The target is the Holliday junction resolvase RecU from Clostridia: MRTGQANRGRPLEELIERAFAGLPGVQLFRQVNVWVPLKGGKRGAFPARGAPVDFVGAVHGVPVALECKEVAKGERFPLNGSRLPEKEVQAMKSFEEAGGRSFLLVAFWEPGLLAVYPFGTVEAEIASGSRSLSVEKGKMLSLSGENGVPAFNSLNLVKLLVECKAGDFGPSNA

The starting design is an 80-residue minibinder: GQSPLFRAFRKILIFYLAMMIKAADDPEEKEELSSYVKILRSSGPSADELKKIFRRIIELAGGNDSLRQMAEAFFRALSS

Predicted starting complex, target first:
Amino acid sequence: MRTGQANRGRPLEELIERAFAGLPGVQLFRQVNVWVPLKGGKRGAFPARGAPVDFVGAVHGVPVALECKEVAKGERFPLNGSRLPEKEVQAMKSFEEAGGRSFLLVAFWEPGLLAVYPFGTVEAEIASGSRSLSVEKGKMLSLSGENGVPAFNSLNLVKLLVECKAGDFGPSNA
Amino acid sequence: GQSPLFRAFRKILIFYLAMMIKAADDPEEKEELSSYVKILRSSGPSADELKKIFRRIIELAGGNDSLRQMAEAFFRALSS
Repeated sequence: MRTGQANRGRPLEELIERAFAGLPGVQLFRQVNVWVPLKGGKRGAFPARGAPVDFVGAVHGVPVALECKEVAKGERFPLNGSRLPEKEVQAMKSFEEAGGRSFLLVAFWEPGLLAVYPFGTVEAEIASGSRSLSVEKGKMLSLSGENGVPAFNSLNLVKLLVECKAGDFGPSNA
Repeated sequence: GQSPLFRAFRKILIFYLAMMIKAADDPEEKEELSSYVKILRSSGPSADELKKIFRRIIELAGGNDSLRQMAEAFFRALSS
């Protein structure tokens, strides 16, 4: 039996998709395609290989972009190019500039916490020269569930994506 | 109508256009894409204008299943 490890081979992205499936007012679209070059005449390549963020969509009318990361052990997420490539930082920033809200979501598997960071928090940590991002700098949801399969309260995440602002810290209510 | 999803999609389209503009080398293509951003930021683009822009973006981004799925959801919202 896989105790708390039944979902170890499943990325956080799958948990997010399952948690939001069928929720009223929530539509998230997984960004997995390589964008093809523009065609015709002087058209060039467009956009670079790979998805710019993991999810783009709308939550109760709020345009959101989500980038999903995971940490197996500990309570800090490394802020380096391997773990958070510059293209992903730029995509989150561009989404903010377009009027949306960008979030970094990090599953800390060992402590069983899903941390939700508004992009402004991530940007401030990078600008301060920090080499890692503490789980405590995010708004936290418990990752617990029956039979040891990780789960989180989808309605609480919806609330965070609509309401959470840069500088919000600590455990989420309800 | 003015569904919450409808309003969100205008901003999502601006995001995709911004990424496309950064990637484009051709000044004529940059200008075309920039004109769509202006329309999307205006106070009242028509549903038909939004559909045309979305279809053009899908053409330009071909093979992007996420954009096609978003366009389908958007067109459904316009029909309700």

The site is a patch of the target's sheet, including F29 and V56, bordered by a helix carrying S94, F95 and A98 and by loops carrying Q31, W35, F46 and P52. The binder lays its first helix across this surface, with further contacts from the other three. All structures and binding effects here are computed, and only experiments could confirm them. Each round edits the best design so far, the incumbent, and is judged against it.

Round 1 is P4->Q/K11->M, both in the binder's first helix. P4 grazes target H60 and G61, while K11 rests on target P63 and G99. The pair underperforms in silico and is dropped. Both new residues keep much the same contacts, but binder I12 loses its packing against target V56. The helix may sit less snugly, though either edit could be responsible.

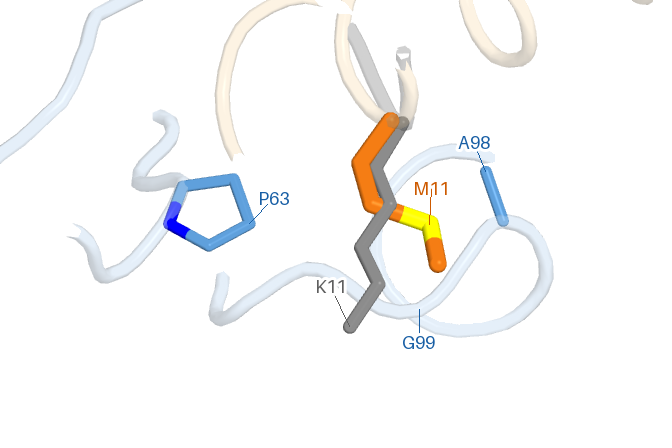
Binder K11->M beside target P63, A98 and G99, with the old side chain in gray, the new one in orange and target residues in blue. Throughout, dashed lines are the polar contacts of just the one model drawn; some don't hold up in repeat predictions, and the text doesn't count them.

Round 2 tries Y16->Q in the same helix, where the tyrosine hydrogen-bonds to target Q31 and leans on target W35. This ranks worse, so the tyrosine stays. Glutamine only brushes Q31, and a new contact between binder M70 and target V56 does not compensate. Glutamine can form hydrogen bonds too, but it probably lacks the reach and the flat ring needed to serve both partners.

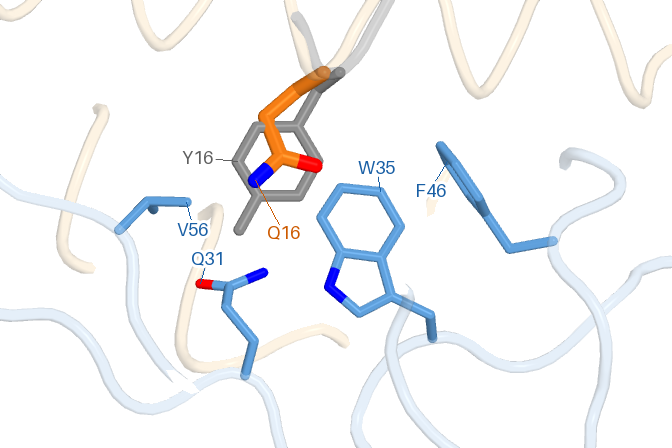
Binder Y16->Q with target Q31, W35, F46 and V56.

Round 3 makes A61->Y in the third helix, at an alanine that just reaches target V36. The ranking is essentially unchanged, and the incumbent stands. The tyrosine skims target V36, L38 and F46, and binder S66 gains a hydrogen bond to the backbone of target R30. A large ring seems to add little when it makes only glancing contact.

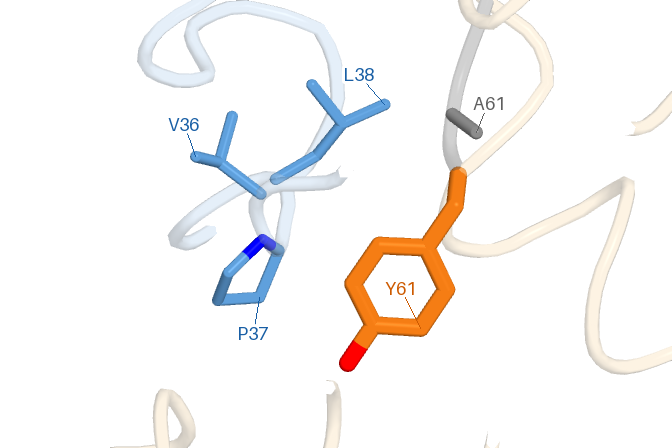
Binder A61->Y near target V36, P37 and L38.

In round 4, A23->I replaces an alanine at the end of the first helix that sits against target F46. The edit is expected to reduce affinity and is set aside. Isoleucine meets target V36 and P37 instead, and the binder shifts, picking up contacts with target Q27 and R30. The branched side chain may be too bulky for the spot beside F46.

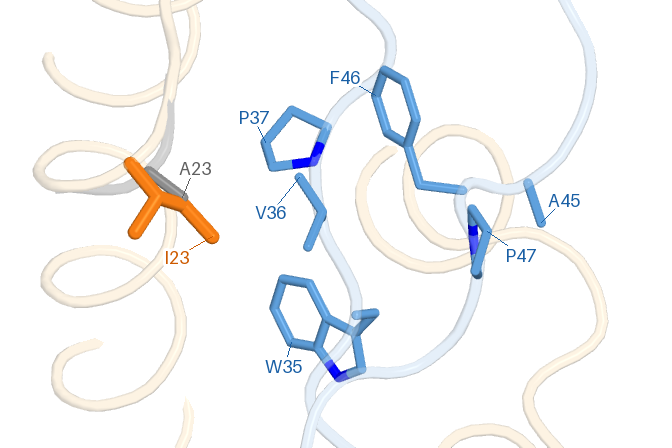
Binder A23->I among target W35, V36, P37 and F46.

Round 5 combines F15->G/R56->Q. F15, midway along the first helix, nestles against target P52, S94 and F95, whereas R56 in the third helix has no lasting partner on the target. The result ranks far worse and is discarded. Glycine hardly reaches target F95 and A98, and the new glutamine only grazes target R43. The binder moves, and despite some new packing by I12 and Y16, it loses contacts at A8, F9 and K11. Removing a large hydrophobic ring is the likeliest cause, especially as glycine also tends to destabilize helices, but the two edits are not separated.

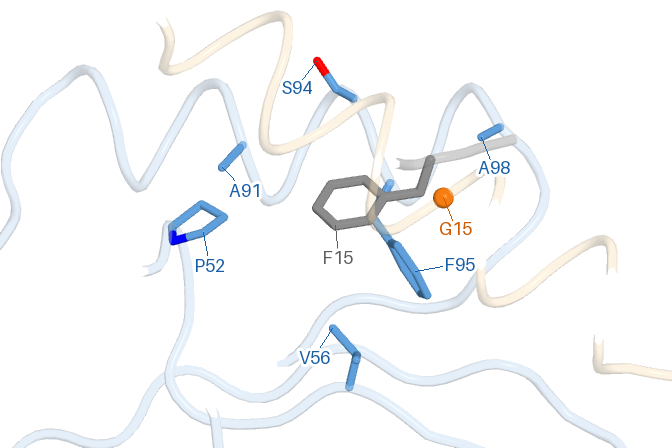
Binder F15->G facing target P52, S94, F95 and A98.

Round 6 turns to the second helix with E29->Y/L33->Y. E29 touches target L38 and forms a salt bridge with target R43, while L33 makes no sustained contact. The variant performs about as well as the incumbent in silico and is not adopted. Y29 lies against target K42, and Y33 finds no partner. The salt bridge appears dispensable, perhaps because surface ion pairs compete with water.

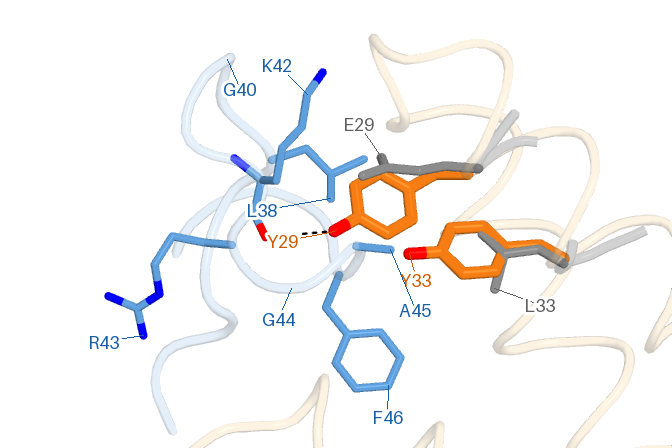
Binder E29->Y/L33->Y near target L38, K42 and R43.

Round 7 tests A24->T/E29->V. A24, in the loop after the first helix, has no stable contact with the target, and E29 still has target L38 and R43. This design outperforms the incumbent in silico and takes its place. T24 only brushes target P37, V29 has no steady partner, and binder F9 and Q69 both lose their packing on target F29. These contacts do not explain the gain, and neither edit can claim it alone.

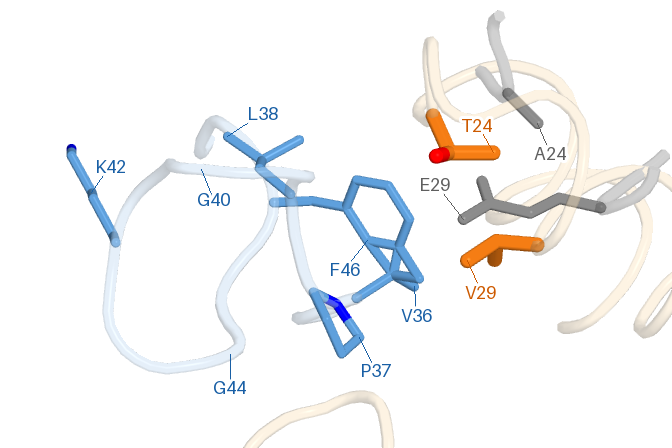
Binder A24->T/E29->V beside target V36, P37, L38 and K42.

Round 8 applies D26->E/V29->A to that new incumbent. Binder loop residue D26 lies against target K39, while V29 is clear of the target. Predicted affinity holds roughly level, so neither edit is kept. Both new side chains lack a lasting contact, which suggests that the K39 contact is worth little and that valine is not specifically required at binder position 29.

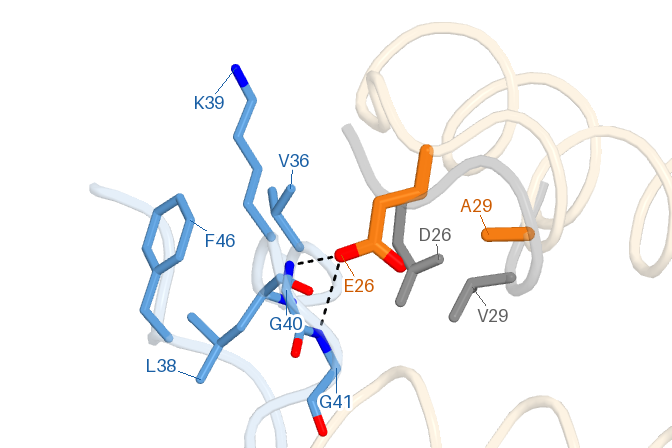
Binder D26->E/V29->A near target L38, K39 and G40.

Round 9 is L5->A, near the start of the first helix, where the incumbent's leucine rests on target Q27. In silico, it underperforms by a wide margin, and the leucine is retained. Alanine makes only a faint contact with target G61. Leucine may cover the edge of the interface or support the binder's own helix packing, but one lost contact hardly accounts for so large a drop.

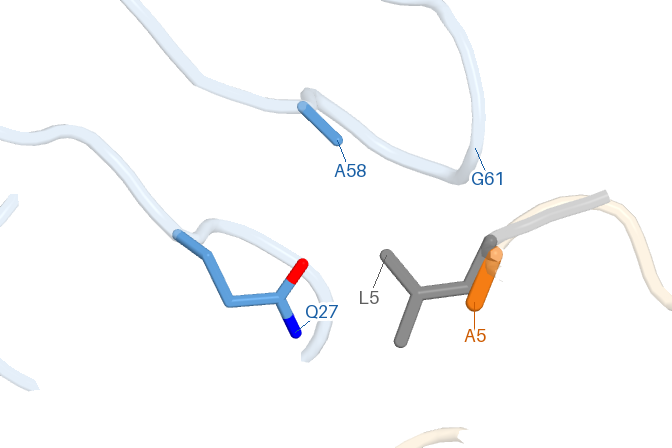
Binder L5->A with target Q27, A58 and G61.

Round 10 pairs T24->E/V37->L. The loop threonine lightly touches target P37, and V37 in the second helix has no regular contact with the target. The design ranks about the same, leaving the incumbent in place. Neither new residue engages the target. Binder Q69 regains target F29, while binder L5 slips off target Q27. Threonine's light touch therefore seems unimportant, as does, by itself, the contact between L5 and Q27.

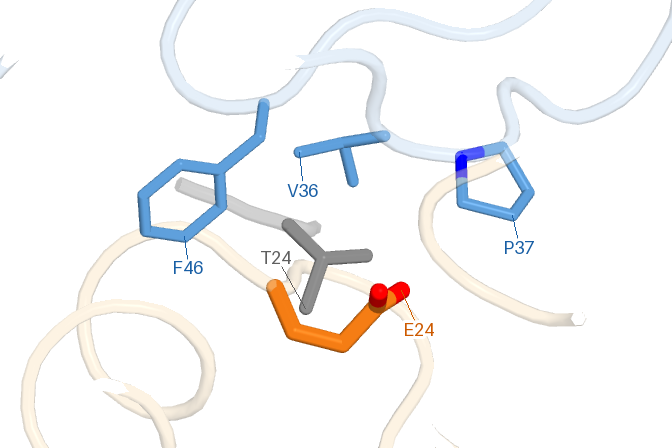
Binder T24->E near target V36, P37 and F46.

Round 11 brings F15->S/N64->Y. F15 sits against target P52, S94 and F95, and N64, in the loop before the fourth helix, skims target W35. The pair is expected to reduce affinity sharply and is rejected. No reliable binding arrangement emerges, so there are no new contacts to interpret. N64->Y may contribute, but both designs that swap F15 for a small residue fare very poorly, which points to the ring as an anchor.

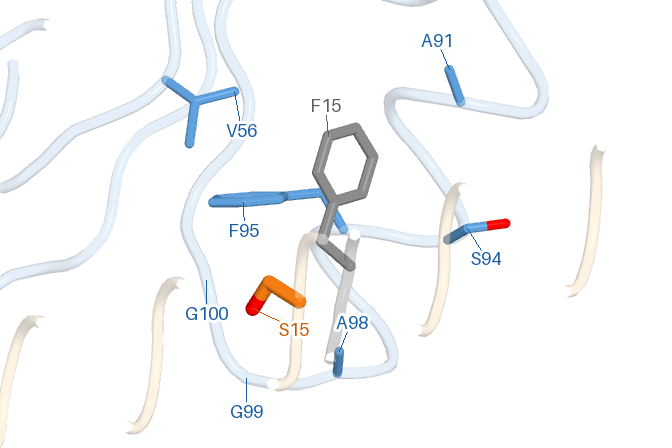
Binder F15->S with target V56, S94, F95 and A98.

Round 12 makes R55->A in the third helix, at an arginine with no persistent target contact. This ranks better and becomes the incumbent. The alanine does not reach the target either, but binder Y16 and M20 now both pack against target W35, while binder L5 loses target Q27. The effect is presumably indirect. Alanine suits helices, and removing one charge from a stretch rich in lysine and arginine might help the binder settle.

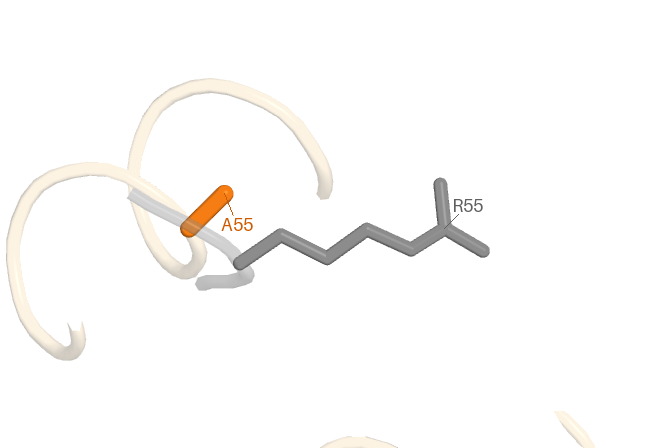
Binder R55->A, with no target residue close enough to be drawn.

Round 13 reverses a charge with D65->R at the start of the fourth helix, where the aspartate grazes target N33. It ranks worse than the incumbent, so the aspartate remains. Arginine finds no steady partner, and binder L60 loses its packing on target F46. Acidic residues often stabilize the first turn of a helix, so the cost may lie partly within the binder.

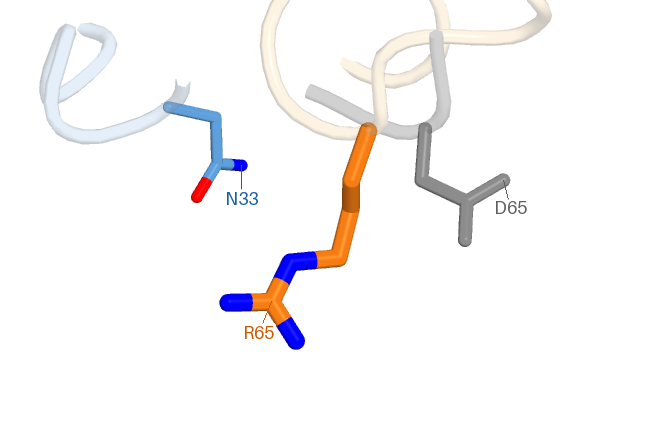
Binder D65->R near target N33.

Round 14 tries P4->E alone, on a proline that now sits against target G61. The edit underperforms in silico and is not carried forward. Glutamate only skims target H60 and G61, and added contacts from binder N64 and S66 fail to offset the change. Together with the glutamine variant in round 1, this suggests that compact, rigid proline suits the start of this helix better than a flexible polar side chain.

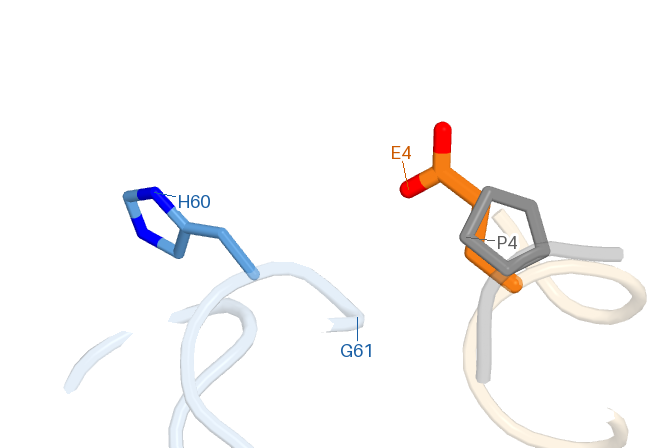
Binder P4->E beside target H60 and G61.

Round 15 is I12->V/M19->L, two conservative swaps in the first helix. I12 fits against target V56, G57 and F95, and M19 against target P52. The design ranks far worse, and the incumbent holds. Valine keeps V56 and F95 but loses G57, while leucine leaves P52 and barely reaches target A48, R49 and G50. The binder shifts, pulling its Y16 away from target W35 and V56, and its M20 away from target F46. Side-chain length and shape probably matter here as well as hydrophobicity, though the blame cannot be divided between the edits.

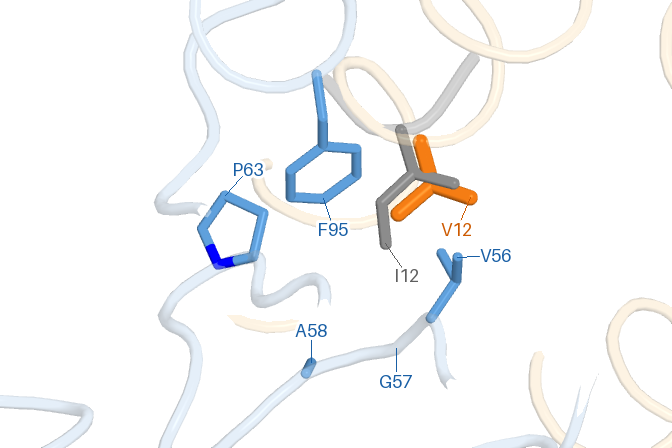
Binder I12->V with target V56, G57, P63 and F95.

The best design overall comes from round 12 and carries A24->T/E29->V/R55->A. It ranks far better than the start, and its interface is predicted with confidence.

Its sequence is: GQSPLFRAFRKILIFYLAMMIKATDDPEVKEELSSYVKILRSSGPSADELKKIFARIIELAGGNDSLRQMAEAFFRALSS

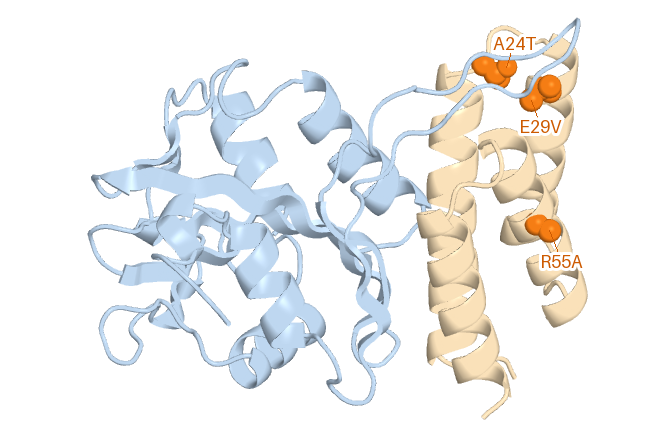
The final complex, with the target in pale blue, the binder in pale orange and the side chains that differ from the start as orange spheres.

For this target, the predictions favor a closely fitted, mostly hydrophobic face on the binder's first helix. That means an aromatic ring at F15 against target S94 and F95, and a tyrosine at position 16 that both hydrogen-bonds to target Q31 and covers W35 and V56. They favor keeping I12 over target V56, G57 and F95, and M19 against target P52, although the evidence for these two and for F15 comes from paired edits. Around that core, they prefer proline at binder position 4, leucine at 5, a small residue at 23 and aspartate at 65. In the final model, binder M20 and L67 also meet target W35, while binder M70, A73 and F74 cover target F29, but these positions are untested.

The changes to avoid, by the same predictions, are shrinking the first helix's large side chains, adding bulk at position 23 and assuming that similar hydrophobic residues are interchangeable. An extra ring at the rim or a salt bridge to target R43 appears to offer little. The predicted gains come from leaving the central residues intact and editing positions at the edge of the interface or outside it.